Interviewer: A site that mixes hydrophobic side chains, exposed backbone and both kinds of charge asks a binder to pack closely without stranding polar groups. Here the target is a flavin reductase like domain-containing protein from Bacillales, and the binder is a nanobody, numbered sequentially rather than by an antibody scheme.

The target sequence is: MDTKLLRQTFGKFPTGVTVVTWFDGVGINGITVNSFTSVSLEPALALVSIDKKANALSQMKNNAFTINILSDQQESIAWQFAGRKQEGLEITWIKDGIAPKIEDVCAFIECKPWKEVDAGDHVLFIGEILNFGRTNSEALTFFEGKMGSTKQFIQQ

The starting nanobody is: EVQLVESGGGLVQPGGSLRLSCAASGFTFSDYNMGWFRQAPGQEREFVALIDWSDDSTDYEDSAKGRFTISRDNAKNTVYLQMNSLKPEDTGVYFCAAEYVSVSGIAPGYYWGQGTQVTVSS

This is the structural model for those sequences.
Amino acid sequence: MDTKLLRQTFGKFPTGVTVVTWFDGVGINGITVNSFTSVSLEPALALVSIDKKANALSQMKNNAFTINILSDQQESIAWQFAGRKQEGLEITWIKDGIAPKIEDVCAFIECKPWKEVDAGDHVLFIGEILNFGRTNSEALTFFEGKMGSTKQFIQQ
Amino acid sequence: EVQLVESGGGLVQPGGSLRLSCAASGFTFSDYNMGWFRQAPGQEREFVALIDWSDDSTDYEDSAKGRFTISRDNAKNTVYLQMNSLKPEDTGVYFCAAEYVSVSGIAPGYYWGQGTQVTVSS
Repeated sequence: MDTKLLRQTFGKFPTGVTVVTWFDGVGINGITVNSFTSVSLEPALALVSIDKKANALSQMKNNAFTINILSDQQESIAWQFAGRKQEGLEITWIKDGIAPKIEDVCAFIECKPWKEVDAGDHVLFIGEILNFGRTNSEALTFFEGKMGSTKQFIQQ
Repeated sequence: EVQLVESGGGLVQPGGSLRLSCAASGFTFSDYNMGWFRQAPGQEREFVALIDWSDDSTDYEDSAKGRFTISRDNAKNTVYLQMNSLKPEDTGVYFCAAEYVSVSGIAPGYYWGQGTQVTVSS
């Protein structure tokens, strides 16, 4: 199996960009993924797929998390939680719920744990949605390894 | 526990050669791309070379092409960097890296060694 070609094939599906965030007992951690899926309205469920190699895996087990759908002004936040330290980056956190939220995101989805499904080299973290919100911001996008904006897709 | 331990650094004159080694443990070595990065004082860590786990194809940063050769020995869980025609600009701490790529990520992840110093000076 040529996994490089398979990944390139997956990259033909344009996505948003999320940072999944949680309290780890001493502070806030997060991981950038594009593996978000809406799952169900009744019960209200969302899903992210997390690589078993990521340090996030053990910290997310049976833990609440927020899916922060990033705006097109938040590319540096995406890189910070993708393992690319951004010097001088300051993040404003909203800590009014069971998991931390990033201020000014395109949308957020705050979840309690519902089910975790072992799926090969990943775990599917399905969360039950307790709170959600959105702004009027354009979304950060990801296509074929490149960041973009929904502003680029829409002309007035 | 993932461990990457570099060796083979040192002081060398311009035009000289060094061979770096990186002994790996705590993961299935043959399943990872292996690479080398370097960091000069006051600079960001930069890519030097990578060898693909599946077919041993190699990739190099422009200044290393023709001078450096990355190789791996899966039986010994070791990756090597043969460095020839060394220049003062090659001075820095060289880090071994195990690269993983994920369908859920937007960039590769890395496990890092602690680094070995390479100094090219007359």

Designer: All structures and binding effects here are computed, and none has been checked by experiment. Each variant is made from, and compared with, the best design so far, called the baseline.

Interviewer: In the binder's CDR3 loop, Tyr100 rests against target Lys53. What does tyrosine 100 to arginine do?

Designer: Predicted affinity is essentially unchanged, so the baseline stays. Arginine forms a salt bridge with target Asp51 and the binder shifts, but it also lies against the positive Lys53. Attraction and repulsion may cancel.

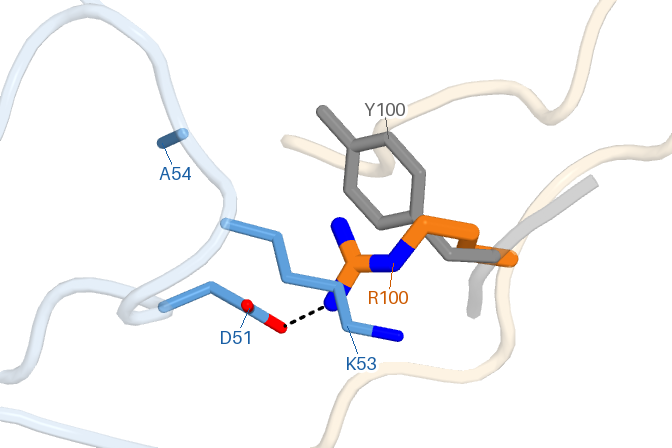
Tyrosine 100 to arginine, with the old side chain gray, the new one orange, and target Asp51, Lys53 and Ala54 blue. Dashes in these pictures mark polar contacts in a single prediction; some don't hold up in repeat predictions, and the text doesn't count them.

Interviewer: Further along CDR3, Val103 sits against target Phe10 and His122. What about valine 103 to glutamine?

Designer: Predicted affinity falls sharply, and the binder cannot be placed reliably. A longer, polar side chain probably fits poorly against those two rings.

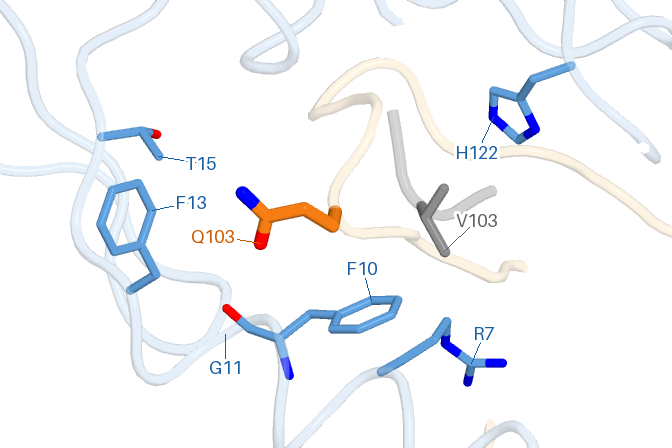
Valine 103 to glutamine, near target Phe10 and His122.

Interviewer: Binder Ser104 touches target Val33, hydrogen bonds to His122 and pairs backbone to backbone with Asn34. How does serine 104 to leucine fare?

Designer: It is expected to reduce affinity greatly, with no dependable binding geometry. Leucine lacks the hydroxyl, and its bulk may push the paired backbones apart.

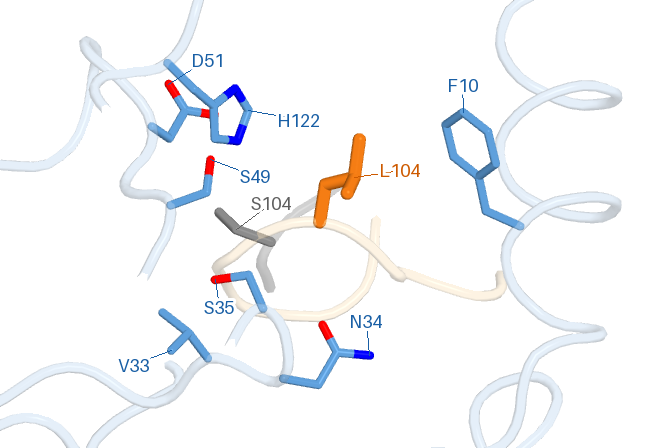
Serine 104 to leucine, among target Val33, Asn34 and His122.

Interviewer: Binder Ser102 hydrogen bonds to target Asp51 and His122. What follows from serine 102 to glutamate?

Designer: The modelled interface deteriorates badly, leaving the binder's position uncertain. The likely trouble is a longer, negative side chain facing the negative Asp51.

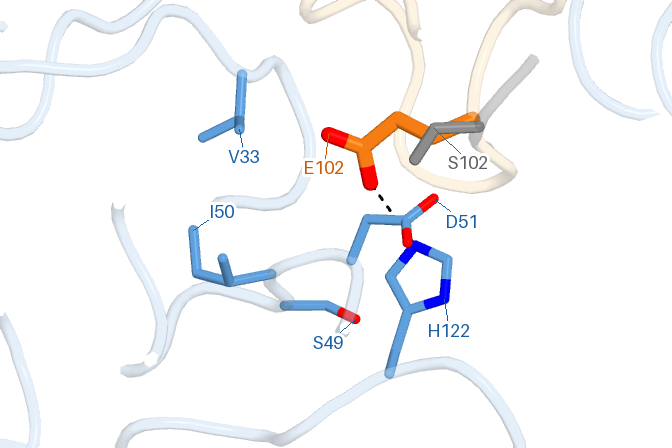
Serine 102 to glutamate, beside target Asp51 and His122.

Interviewer: Gly105 in CDR3 only grazes target Thr32 and Asn34. And glycine 105 to aspartate?

Designer: Predicted affinity falls steeply, and no convincing complex emerges. Light contact need not mean spare room: glycine may permit a turn or close approach that aspartate cannot.

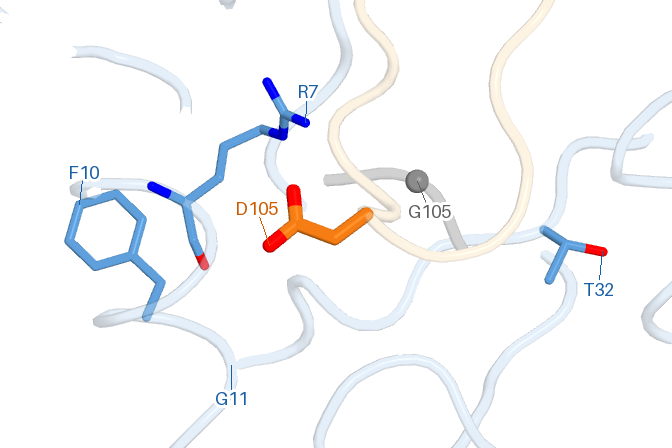
Glycine 105 to aspartate, laid onto the baseline pose, with target Arg7, Phe10 and Thr32.

Interviewer: Back at the binder residue lying against target Lys53, what does tyrosine 100 to glutamate give?

Designer: A large fall in predicted affinity, without a trustworthy pose. Glutamate might seem suited to lysine, but target Asp51 is also nearby and may repel it.

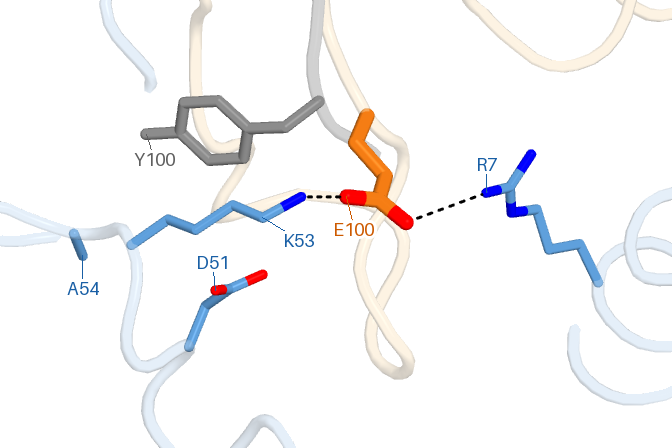
Tyrosine 100 to glutamate, near target Asp51 and Lys53.

Interviewer: One variant combines tyrosine 32 to tryptophan in CDR1, valine 101 to aspartate and valine 103 to phenylalanine. On the target, the first old residue touches Lys53, the second Arg7, and the third Phe10 and His122. What happens?

Designer: Together they are expected to reduce affinity severely. The arrangement is too uncertain to read contacts from. Crowding at position 103 is plausible, but no single substitution can be blamed.

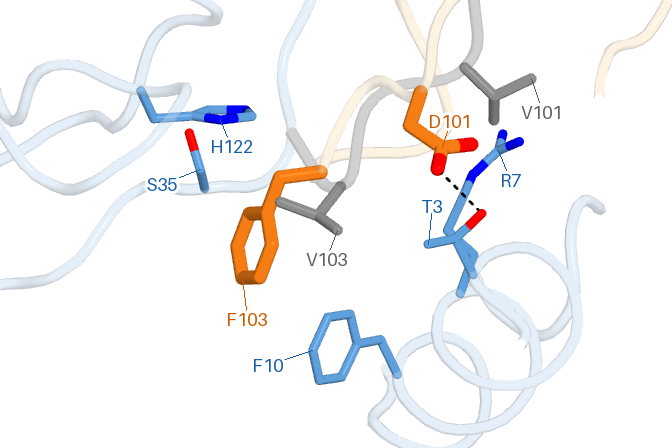
Valine 103 to phenylalanine and valine 101 to aspartate, with target Arg7, Phe10 and His122.

Interviewer: What about valine 101 to phenylalanine alone, where the binder meets target Arg7?

Designer: Predicted affinity falls a long way, and the binder finds no clear seat. Aromatic rings can stack on arginine, but this one may be too bulky for the loop's position.

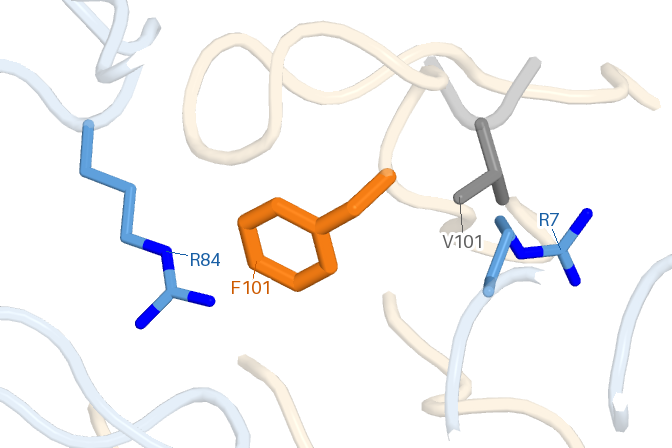
Valine 101 to phenylalanine, with target Arg7 and Arg84.

Interviewer: Late in CDR3, Tyr110 brushes target Arg84. What does tyrosine 110 to phenylalanine change?

Designer: The modelled interface deteriorates, and the pose becomes unreliable. Only a hydroxyl is removed, so a polar group may matter here, though that faint contact does not explain the result.

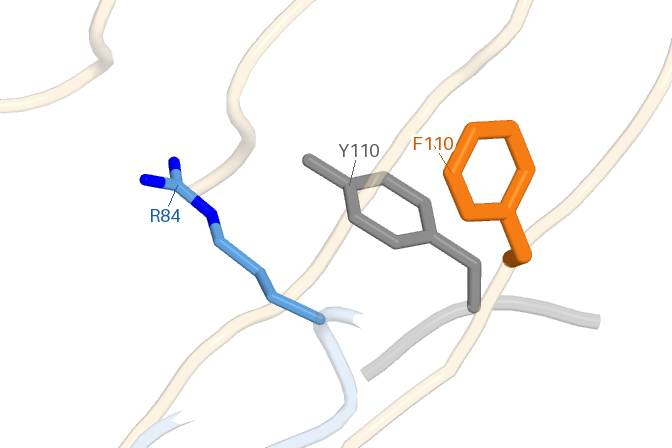
Tyrosine 110 to phenylalanine, beside target Arg84.

Interviewer: Now take tyrosine 100 to arginine, serine 104 to glutamate and alanine 107 to phenylalanine. On the target, the tyrosine meets Lys53, the serine meets Val33, Asn34 and His122, and the alanine skims Trp79, Ala82 and Arg84.

Designer: Predicted affinity falls, with no well-defined complex, so the starting design remains the baseline. The arginine alone is roughly neutral, which casts suspicion on the two enlarged side chains without separating them.

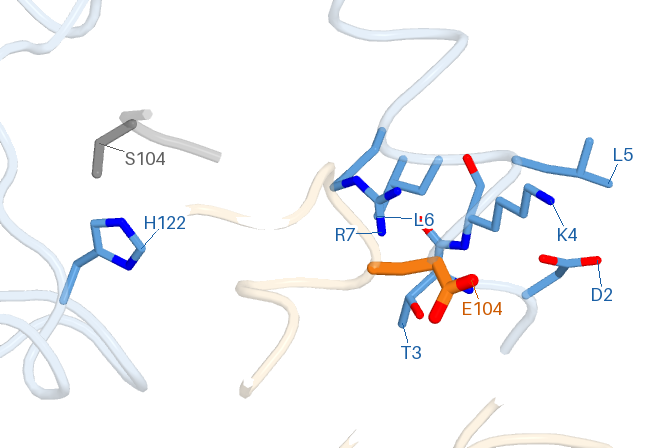
Serine 104 to glutamate, laid onto the baseline pose, with target Lys4, Arg7 and His122.

Interviewer: Binder Ile106 lies among target Thr32, Ala78, Trp79, Ala82, Phe142 and Met147. How does isoleucine 106 to phenylalanine do?

Designer: Predicted affinity rises, and this becomes the baseline. The ring keeps target Thr32, Trp79, Phe142 and Met147 and reaches Val17, Val33 and Asn34, probably filling this largely hydrophobic pocket better. The binder shifts, bringing framework Glu44 and Phe47 against target Lys85 and Arg84, while its Ser102 loses the hydrogen bond to target His122.

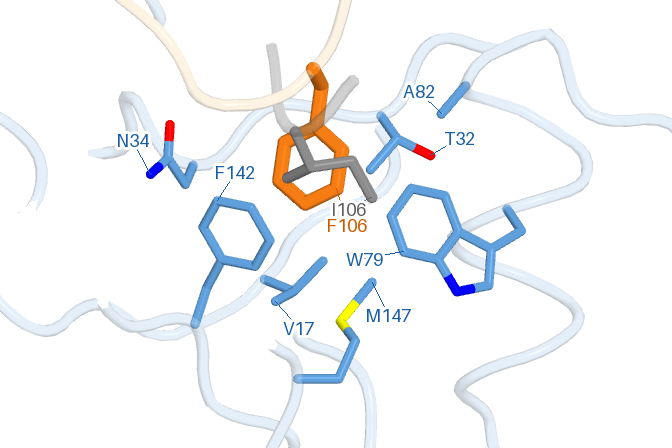
Isoleucine 106 to phenylalanine, among target Val17, Trp79, Phe142 and Met147.

Interviewer: With Phe106 in place, what about valine 103 to leucine, against target Phe10 and His122?

Designer: That is expected to reduce affinity drastically, and no credible pose remains. Leucine is hydrophobic too, so valine's size and shape seem to matter.

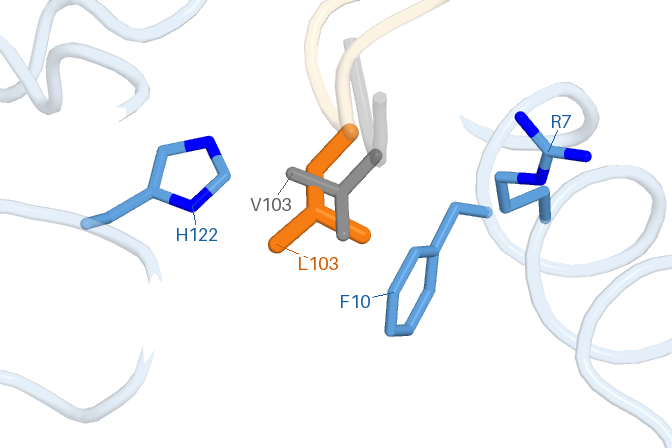
Valine 103 to leucine, near target Arg7, Phe10 and His122.

Interviewer: Binder Val101 still leans on target Arg7. And valine 101 to tyrosine?

Designer: The modelled interface deteriorates markedly, leaving the contacts unresolved. As with phenylalanine, a large ring appears hard to accommodate here.

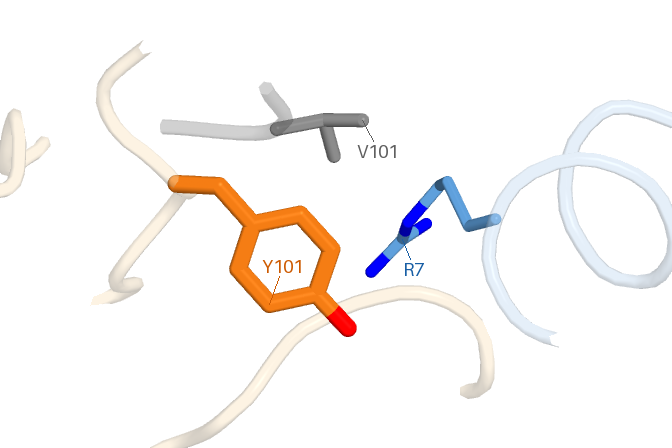
Valine 101 to tyrosine, laid onto the baseline pose, beside target Arg7.

Interviewer: Consider serine 54 to threonine in CDR2, tyrosine 110 to histidine and tyrosine 111 to methionine. Binder Tyr110 now rests on target Gly83, while Ser54 and Tyr111 lightly touch target Gln8 and Lys53, respectively.

Designer: The set is expected to enhance affinity, and all three join the baseline. His110 stays against Gly83 and hydrogen bonds to its backbone, Thr54 still grazes Gln8, and Met111 has no lasting contact. Framework Phe37 and Glu46 meet target Arg84 and Glu87, and Phe47 pairs its backbone with target Lys85. Losses include binder Asp59's salt bridge to Arg84. A closer fit along this target loop may explain the gain, but no substitution is isolated.

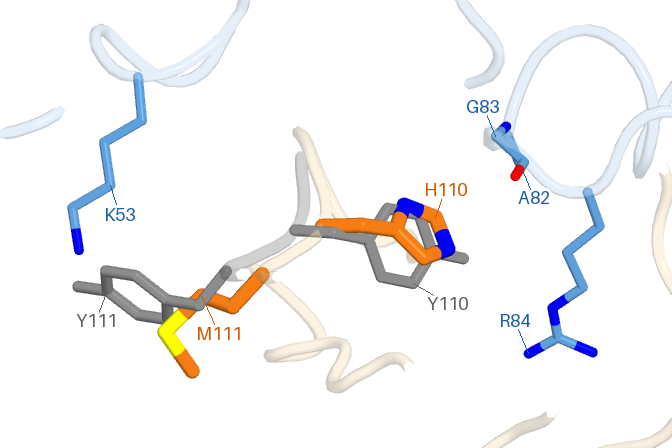
Tyrosine 110 to histidine and tyrosine 111 to methionine, with target Lys53, Gly83 and Arg84.

Interviewer: Leu50 in CDR2 contacts target Arg84. What does leucine 50 to isoleucine do?

Designer: The modelled interface improves, and Ile50 is carried forward. It still lies against Arg84, while binder Asp59 comes near the like-charged target Glu75. These contacts do not account for the gain.

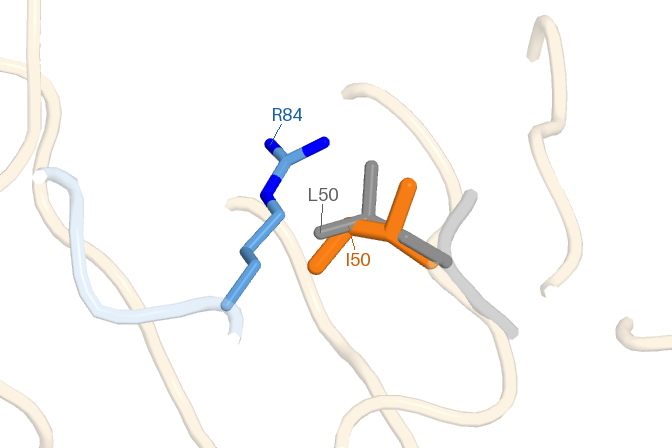
Leucine 50 to isoleucine, beside target Arg84.

Interviewer: What about valine 103 to asparagine, at the contact with target Phe10 and His122?

Designer: Predicted affinity falls. Asparagine touches Phe10 and hydrogen bonds to His122, but binder Tyr100 loses its hold on target Arg7, and binder Ser104 leaves target Val33. The new bond apparently cannot replace valine's compact, nonpolar fit.

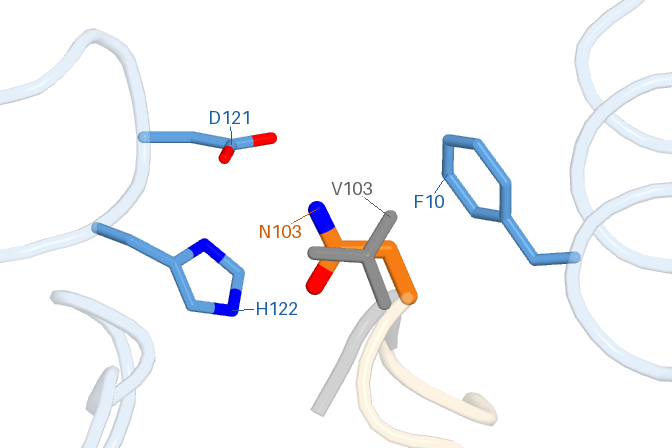
Valine 103 to asparagine, with target Phe10, Asp121 and His122.

Interviewer: Binder Val101 now hydrogen bonds through its backbone to target Arg7. How does valine 101 to glutamine compare?

Designer: Predicted affinity holds about level, so valine stays. Glutamine lies against Arg7, while binder Ser102 loses its packing with target Asp51. A flexible chain may fit where rings do not.

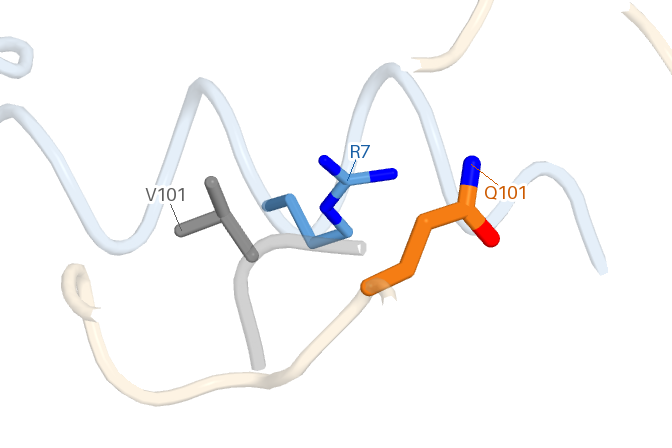
Valine 101 to glutamine, beside target Arg7.

Interviewer: Take phenylalanine 106 to isoleucine, proline 108 to phenylalanine and histidine 110 to tyrosine together. On the target, the original phenylalanine fills the Trp79 pocket, the proline touches Asp51, Lys53 and Ala54, and the histidine bonds to Gly83.

Designer: Predicted affinity falls heavily, and the binder has no settled position. Two substitutions restore earlier residues, and losing proline may loosen the loop, but their effects cannot be separated.

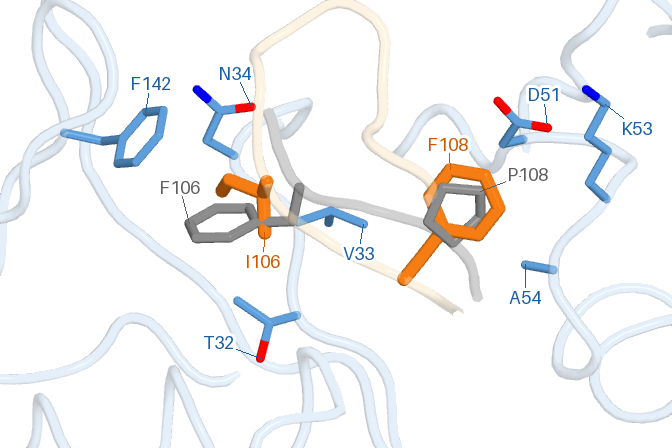
Phenylalanine 106 to isoleucine and proline 108 to phenylalanine, with target Thr32, Asp51, Lys53 and Phe142.

Interviewer: Which design comes out best overall?

Designer: The one carrying Ile50, Thr54, Phe106, His110 and Met111. Its modelled interface is much improved over the start and is predicted with confidence.

Its sequence is: EVQLVESGGGLVQPGGSLRLSCAASGFTFSDYNMGWFRQAPGQEREFVAIIDWTDDSTDYEDSAKGRFTISRDNAKNTVYLQMNSLKPEDTGVYFCAAEYVSVSGFAPGHMWGQGTQVTVSS

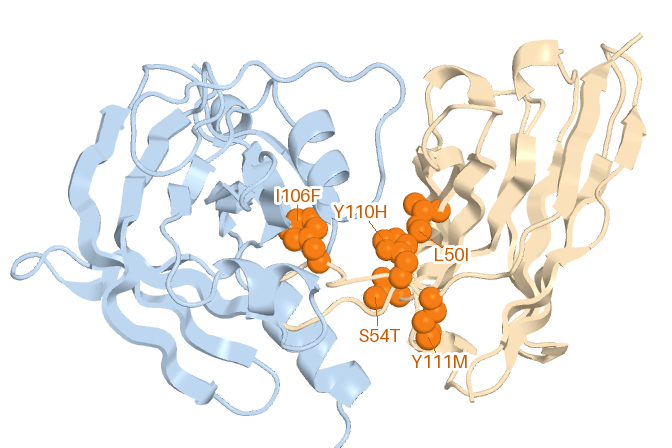
The whole final complex, with the target pale blue, the binder pale orange and side chains that differ from the start as orange spheres.

Interviewer: So what does this target want from a binder?

Designer: The predictions favor a CDR3 with small residues leading into an aromatic anchor. That means serine at 102 by target Asp51, valine at 103 against Phe10 and His122, and serine at 104 and glycine at 105 hydrogen bonding to Asn34. Phenylalanine at 106 then fills the pocket lined by target Val17, Trp79, Phe142 and Met147.

Around that core, they favor isoleucine at 50 against target Arg84. The best model also has binder Pro108 against target Lys53, His110 bonded to target Gly83, and framework Phe37 and Phe47 against Arg84. Acidic binder residues meet the target's positive charges: Glu99 with Arg84, Glu44 with Lys85, and Asp52 and Asp55 with Lys146, though their individual worth is untested.

The predictions argue against acids at binder positions 100, 102 and 105, aromatic rings at 101, larger or polar replacements at 103, and bulk at 104.